# Side-chain changes in a nanobody against a Mov34/MPN/PAD-1 family protein

The target is a Mov34/MPN/PAD-1 family protein from Paenibacillaceae.

Target sequence: MNTLTMTSSCYKEILTYGYANLPFESCGVIASSNGERIDTFIPIINDHPNPLHYFSFQPQSWINTLYQLQRNNLQLIGYMHTHPNEEALPSSLDTIGFDNQQQQLLCIVSYKQKDSPYIRLYQHLPTKGMKDYPLMLT

Starting nanobody (VHH), numbered sequentially along the chain: QVQLVESGGGLVRPGGSLRLSCAASGSISSLNTMGWYRQAPGKQRELVARININGGTAYADSVKGRFTISRDNAKNAVYLQMNSLKPEDTAVYYCNALRYTGTLTEYWGQGTQVTVSS

Co-folded model of the target and the binder:
């Protein structure tokens, strides 16, 4: 199957949301309305007690997100979080919450250079770790 | 429309204290992240302190241990207690808040002057 693309509007929305919440880590999900394009970003409130360095999905925000995905017939593609001061490279903690039976994308945003933030995608493969996934914009 | 209104600025001697307050006008749902920025003459605006909806905080290195940010979620208000003030803290202080309702909206106050001088 061909690589999923991301819409430019979704890309910009992710960057804007993460930038506005600096210096805290932000998190959320990326989704597709058609299974071919990542066209939807839904932020989730980060309720970790140390949000400068970590994130966790606030339960009510996560429940509301699941309802929104179902109501709008959106396919969950993956999970997003930001690195306010680090490169967009995954860590062992970045695999928390993935479905072991499905390949899901990890979307990491870096603000290490505040004037040139960027997004990287990775494919989470259960038992194999993270593999770089090409980011193609439409 | 939401407007952020700062108060509490003024003139203080070095070593003194001030407490800044910022409240959202109008009837809105809870704001997400709130904070304080400052801009000294001829300088770029810089982050002073931020606080997320759950009370997590961040501070600029130059103010850690001297400034304390707090918030009242029921009032959509944020506060900055400034102790041990230095001349280098002289700036216009701006309140900032975020709201996300499917679109990110960022609000800024008009600013309040803080002057630390003998």
């Amino acid at each position: 199957m061909n690589t999923l693309t991301m819409t430019s509007s979704c890309y910009k929305e992710i960057l804007t949301y993460g930038y506005a919440n600096l210096p805290f880590e932000s998190c959320g999900v990326i989704a597709s309305s058609n299974g071919e394009r990542i066209d939807t970003f839904i932020p989730i409130i980060n309720d970790h007690p140390n949000p400068l360095h970590y994130f966790s999905f606030q339960p009510q925000s996560w429940i509301n997100t699941l309802y929104q995905l179902q109501r709008n017939n959106l396919q969950l593609i993956g999970y997003m979080h930001t690195h306010p001061n680090e490169e967009a490279l995954p860590s062992s903690l970045d695999t928390i919450g993935f479905d072991n039976q499905q390949q899901q994308l990890l979307c990491i945003v870096s603000y290490k250079q505040k004037d040139s933030p960027y997004i990287r995608l990775y494919q989470h493969l259960p038992t194999k770790g993270m593999k770089d996934y090409p980011l193609m914009l439409t | 429309q939401v407007q952020l209104v700062e108060s509490g600025g003024g003139l203080v001697r070095p070593g003194g204290s001030l407490r800044l307050s910022c409240a959202a006008s109008g009837s809105i749902s809870s704001l997400n992240t709130m904070g304080w920025y400052r801009q000294a003459p001829g300088k770029q605006r810089e982050l002073v302190a931020r606080i997320n909806i759950n009370g997590g905080t961040a501070y600029a290195d130059s103010v850690k241990g001297r400034f304390t940010i707090s918030r009242d979620n029921a009032k959509n208000a944020v506060y900055l207690q400034m102790n041990s003030l230095k001349p280098e803290d002289t700036a216009v202080y701006y309140c900032n808040a975020l709201r996300y309702t499917g679109t990110l909206t960022e609000y800024w106050g008009q600013g309040t002057q803080v002057t630390v001088s003998s």

All structures and effects on binding described here are computational predictions, and none has been measured.

## Design 1: R50E

R50E replaces a framework arginine of the binder with glutamate, and the predicted effect is negative. In the starting design, Arg50 hydrogen-bonds to the backbone of the target's Ala20 and Leu22 and rests against its Pro23 and Phe24, where a helix runs out into a loop. With Glu50, the nanobody cannot be placed reliably on the target.

The end of a helix often exposes backbone carbonyls, which suit a hydrogen-bond donor such as arginine. Glutamate is shorter, negatively charged and unable to donate those bonds, which probably accounts for the loss. The starting design remains the template, meaning the best design so far and the one on which each change is made.

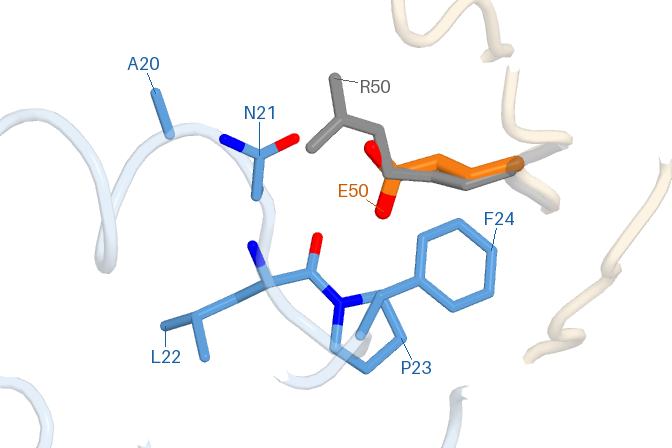
R50E laid onto the template's pose, with the old side chain in gray, the new one in orange and target residues Ala20 to Phe24 in blue. Each close-up shows one of several predicted models, with close polar atoms joined by dashes; the description keeps to bonds found in a majority of the models.

## Design 2: T57S

The CDR2 change T57S is computed to be neutral. The binder's Thr57 only grazes the target's Phe24 and Leu52, and Ser57 does the same. Serine keeps the hydroxyl and drops a methyl group that seems to contribute little here. Elsewhere, the binder's Asn32 gains a contact with the target's Ile45, without an evident benefit. The template keeps Thr57.

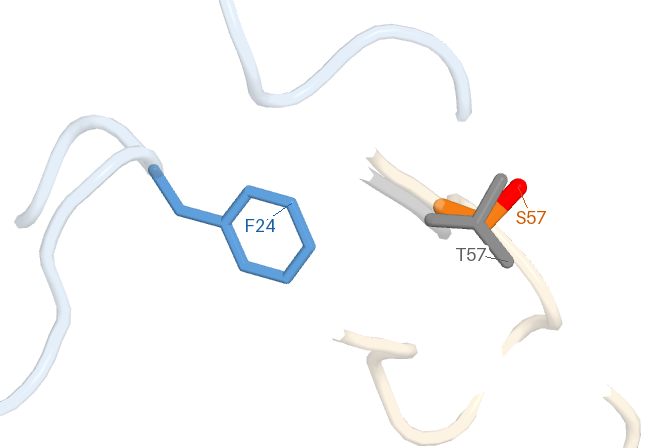
T57S beside the target's Phe24.

## Design 3: A58T

With A58T in CDR2, the nanobody is expected to be a weaker binder. The methyl group of its Ala58 sits against the target's Pro23, Phe24 and Leu52, a nonpolar patch formed by loops. The threonine variant yields no dependable model of the complex, so its contacts are unknown. Threonine branches right next to the backbone and carries a hydroxyl, and it may simply need more room than this patch allows. Ala58 stays.

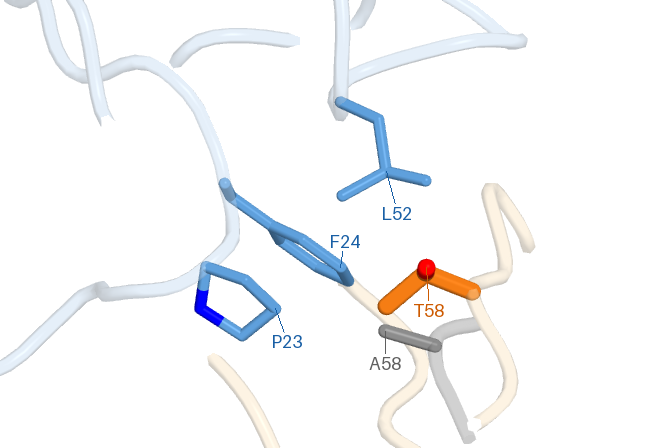
A58T with the target's Pro23, Phe24 and Leu52.

## Design 4: R50F

Putting phenylalanine at framework position 50, R50F, is predicted to diminish binding. The binder's Arg50 combines contact with the target's Pro23 and Phe24 with hydrogen bonds to the backbone just before them, whereas the Phe50 variant has no well-defined binding mode.

An aromatic ring could in principle pair well with proline and phenylalanine, but it has no donor to offer the target's Ala20 and Leu22. Taken with R50E, this suggests that the polar end of arginine matters and that nonpolar bulk cannot replace it. The change is dropped.

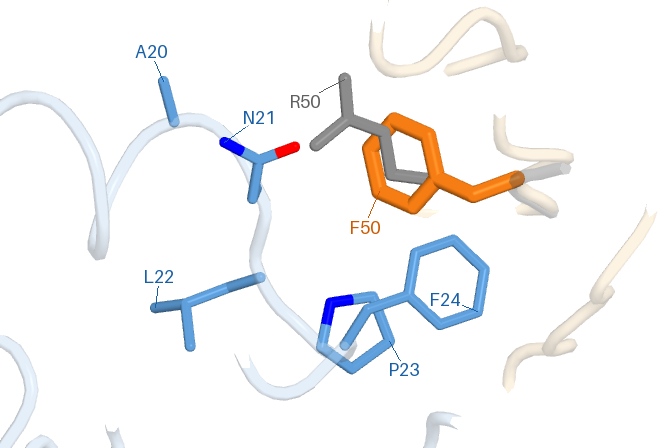
R50F superimposed on the template's pose, with target residues Ala20 to Phe24.

## Design 5: A58R

A58R brings a long, charged side chain into CDR2 and is computed to be unfavorable. Where the binder's Ala58 fits against the target's Pro23, Phe24 and Leu52, Arg58 leaves the arrangement of the complex uncertain. Threonine and arginine differ in many ways, but both are larger and more polar than alanine. The simplest reading is that this spot prefers a small nonpolar group. The template is unchanged.

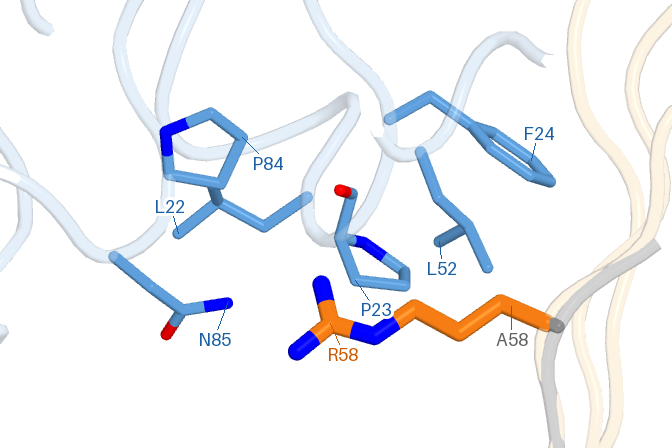
A58R laid onto the template's pose, among the target's Leu22, Pro23, Phe24, Leu52, Pro84 and Asn85.

## Design 6: Y100W

Y100W exchanges one aromatic residue for another in CDR3 and is predicted to boost binding greatly. The binder's Tyr100 lies against the target's Tyr17, in a helix, and Pro43, in a strand. Trp100 keeps both partners and also reaches the target's Glu13, a helical turn before Tyr17.

The indole of tryptophan presents a broader face than the ring of tyrosine. It probably covers more of the surface between helix and strand while preserving the existing aromatic contact. This design becomes the template.

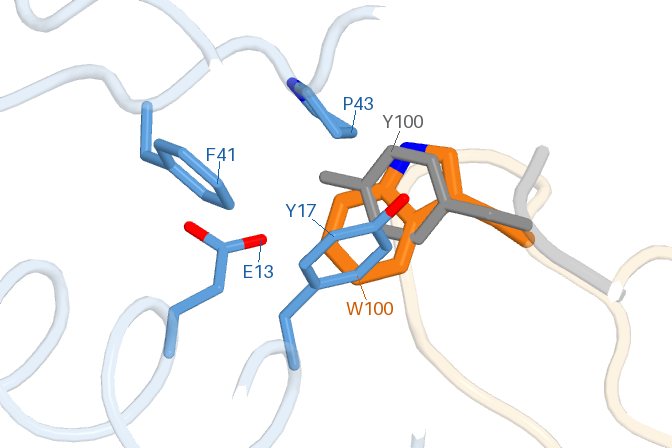
Y100W with the target's Glu13, Tyr17, Phe41 and Pro43.

## Design 7: G56N

Adding a side chain in CDR2 through G56N has a positive predicted effect. The binder's Gly56 makes only glancing contact with the target's Phe24 and Pro51. Asn56 hydrogen-bonds to the backbone of the target's His48 and settles against Pro49 and Pro51 in the same loop. Meanwhile, the binder's Ala58 loses its contact with the target's Leu52.

A proline-rich loop tends to be fairly rigid, and a short amide seems well suited to meeting its backbone while lying along the rings. That gain apparently outweighs the lost contact. The template now carries Y100W and G56N.

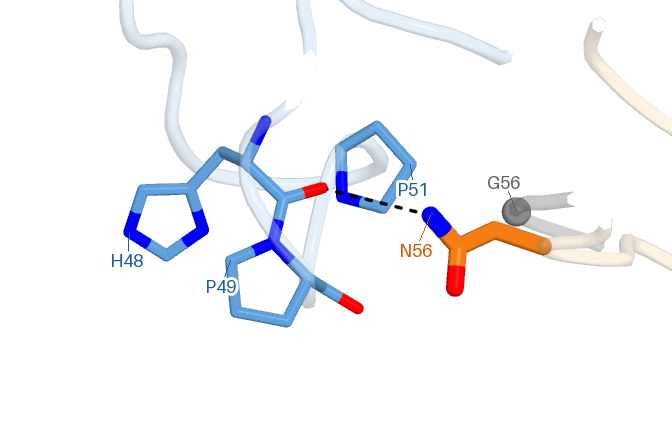
G56N next to the target's His48, Pro49 and Pro51.

## Design 8: N32G

N32G removes a side chain from CDR1, and the predicted effect is strongly negative. In the template, the binder's Asn32 only brushes the target's Ile45, yet with Gly32 no trustworthy placement emerges. So light a contact does not explain so large an effect. One possibility is that asparagine helps shape CDR1 and that flexible glycine lets the loop wander. Asn32 is retained.

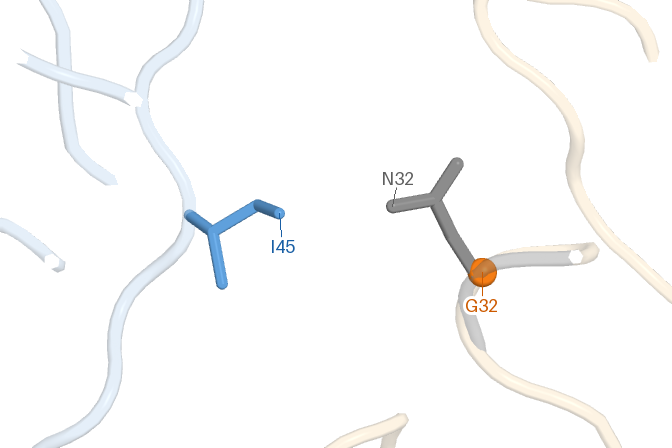
N32G overlaid on the template's pose, near the target's Ile45.

## Design 9: R50P

The framework change R50P is expected to give a much weaker binder. Arg50 of the template bonds to the backbone of the target's Ala20 and Leu22 and leans on its Pro23 and Phe24. How the proline variant would sit is unresolved.

Like glutamate and phenylalanine, proline has no side-chain donor for that backbone. It also lacks a backbone NH and may distort the nanobody's own strand. The template keeps Arg50.

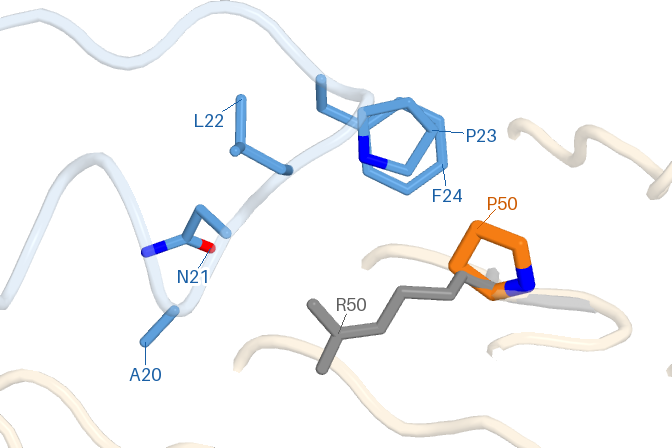
R50P laid onto the template's pose, facing target residues Ala20 to Phe24.

## Design 10: N52I

Swapping asparagine for isoleucine in CDR2, N52I, is computed to be highly unfavorable. The binder's Asn52 rests against the target's Phe24, while the Ile52 complex is too uncertain to read contacts from.

A hydrophobic residue might seem a natural partner for phenylalanine, but shape matters as well. The branched isoleucine may crowd the ring, or the amide may be needed to support the CDR2 turn. The contacts cannot distinguish these explanations. The change is not kept.

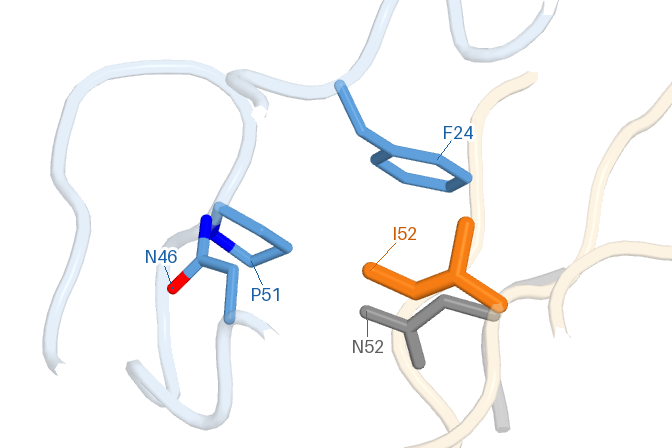
N52I superimposed on the template's pose, with the target's Phe24, Asn46 and Pro51.

## Design 11: N32I

N32I, in CDR1, is predicted to diminish binding sharply. In place of Asn32's faint contact with the target's Ile45, the binder's Ile32 lies against the target's Tyr17. Over in CDR2, Asn56 loses its contact with the target's Pro49.

A new hydrophobic contact is therefore no guarantee of a better design. As with glycine, replacing asparagine may alter the shape of CDR1, and the loss in another loop hints that the nanobody sits a little differently. The template stays as it is.

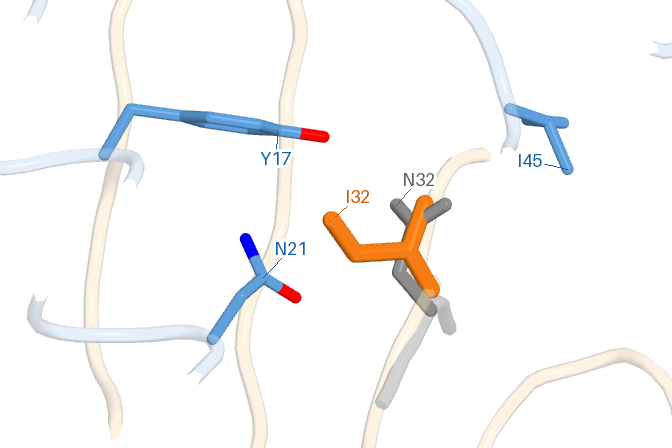
N32I with the target's Tyr17, Asn21 and Ile45.

## Design 12: T33R

For T33R, also in CDR1, the predicted effect is large and negative. The binder's Thr33 hydrogen-bonds to the target's Asn21 and touches its Phe24. With Arg33, the nanobody finds no convincing position.

Threonine supplies both a hydroxyl and a methyl group close to the backbone. Arginine can form hydrogen bonds too, but it is probably too long for a place where the two proteins approach so closely. Thr33 remains.

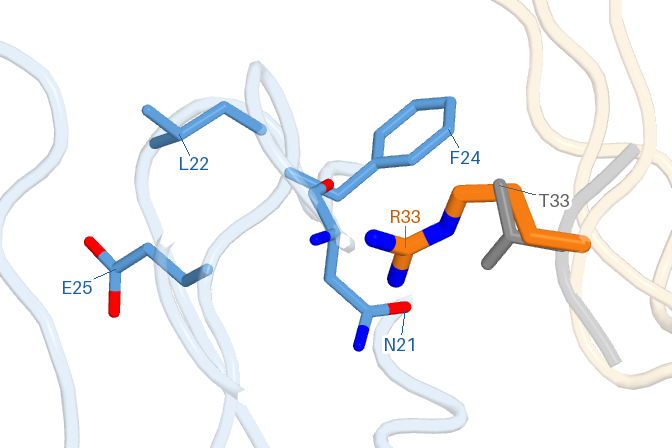
T33R laid onto the template's pose, with the target's Asn21, Leu22, Phe24 and Glu25.

## Design 13: N32K

A nanobody carrying N32K in CDR1 is expected to be a weaker binder than the template. Its Lys32 skims the target's Ile45 much as Asn32 does, and the differences appear elsewhere. The binder's Asn56 moves its hydrogen bond from the backbone of the target's His48 to that of Pro49, and the binder's Trp100 gains contact with the target's Phe41.

These shifts do not clearly explain the decline. Lysine costs less than glycine or isoleucine, but all three fall short, which suggests that the compact, polar asparagine has a role its contacts in the template do not reveal. The change is set aside.

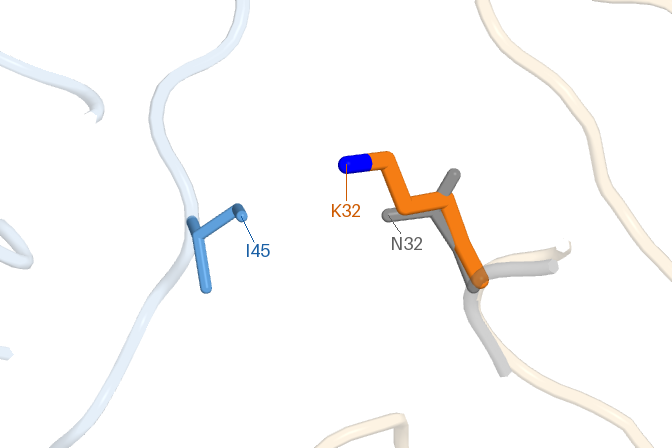
N32K beside the target's Ile45.

## Design 14: N56V

In CDR2, N56V is computed to be very unfavorable. The binder's Val56 still meets the target's Pro51, but it gives up Asn56's contact with Pro49 and its hydrogen bond to the His48 backbone.

Valine is nonpolar and has less reach than asparagine. Since glycine also does worse here, the advantage of asparagine probably comes from extending a polar group toward the target's loop. The template keeps Asn56.

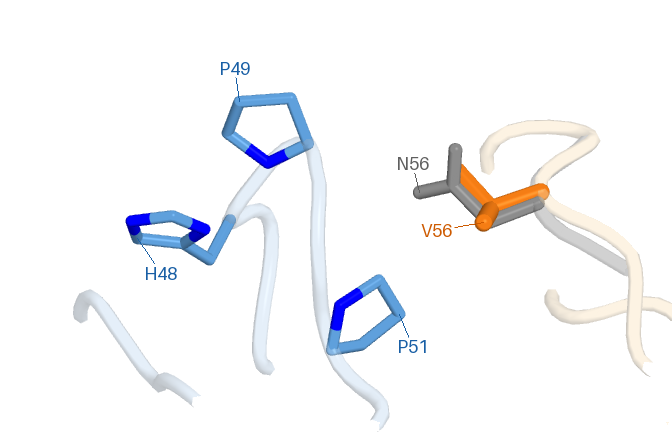
N56V with the target's His48, Pro49 and Pro51.

## Design 15: L98R

L98R replaces a CDR3 leucine with arginine, and the result is expected to be a much stronger binder. The binder's Leu98 makes packing contacts with the target's Ala20 and Asn21. Arg98 lies along the target's Tyr19 and Ala20 and hydrogen-bonds to the backbone of its Tyr19 and Leu22. The likely advantage resembles that at position 50: the stem of arginine provides nonpolar contact, while its tip can reach carbonyls at the end of the helix.

The surrounding interface rearranges too. The binder's Asn32 now touches the target's Ala20 and hydrogen-bonds to its Asn21, while the binder's Thr33 moves its hydrogen bond from Asn21 to the Ala20 backbone. In the framework, Arg50 loses its bond to the target's Ala20, and Leu47 comes away from the target's Pro23. The improvement may reflect this whole network as well as the arginine's own bonds. This design becomes the template.

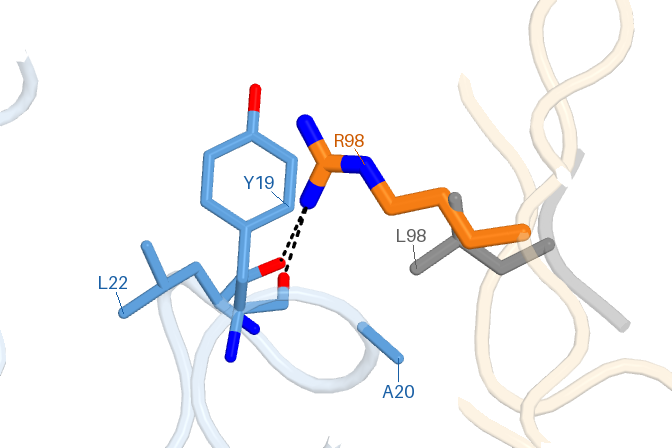
L98R, with the previous binder laid onto the new pose, beside the target's Tyr19, Ala20 and Leu22.

## Y100W, G56N and L98R together

The best design overall carries Y100W, G56N and L98R. It is predicted to bind far better than the starting nanobody, and its interface is modelled with confidence.

Final sequence: QVQLVESGGGLVRPGGSLRLSCAASGSISSLNTMGWYRQAPGKQRELVARININGNTAYADSVKGRFTISRDNAKNAVYLQMNSLKPEDTAVYYCNARRWTGTLTEYWGQGTQVTVSS

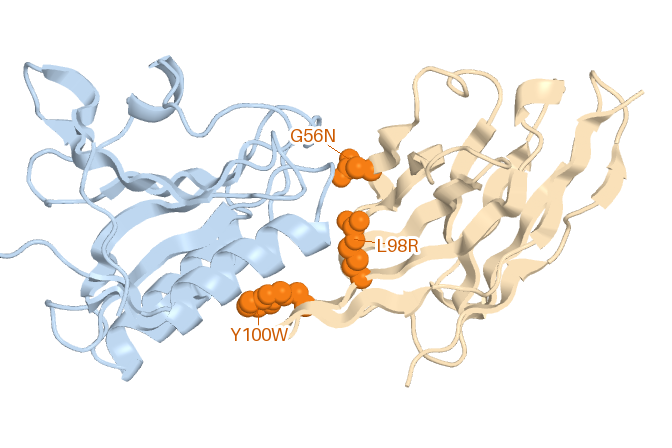
The whole final complex, with the target in pale blue, the binder in pale orange and the side chains changed by G56N, L98R and Y100W as orange spheres.

## What this target wants from a binder

The predictions favor hydrogen-bond donors directed at the target's backbone from Tyr19 to Leu22, where the helix ends. The binder's Arg50 and Arg98 both bond to this stretch, with the short polar Asn32 and Thr33 engaging the target's Asn21 and Ala20 alongside them.

They also favor a broad aromatic side chain at binder position 100. In the final model, Trp100 contacts the target's Glu13, Thr16, Tyr17, Phe41 and Pro43, and it hydrogen-bonds to Thr16 and the Glu13 backbone. The binder's Leu104 covers the neighboring helix surface, although no change tests its contribution.

In CDR2, compact residues are preferred: asparagine at 52 and 56 and alanine at 58, all gathered around the target's Phe24. In the final model, Asn56 also touches the target's Pro51 but no longer bonds to its His48, so that particular bond should not be treated as essential. The binder's Asn54, also untested, bonds to the backbone of the target's Asn46.

The predictions argue against removing the donor at binder position 50, enlarging positions 33 or 58, and trading the asparagines at 52 or 56 for branched hydrophobic residues. They also favor leaving Asn32 in place, since every replacement tried is computed to weaken binding, even in a template where that residue hardly meets the target.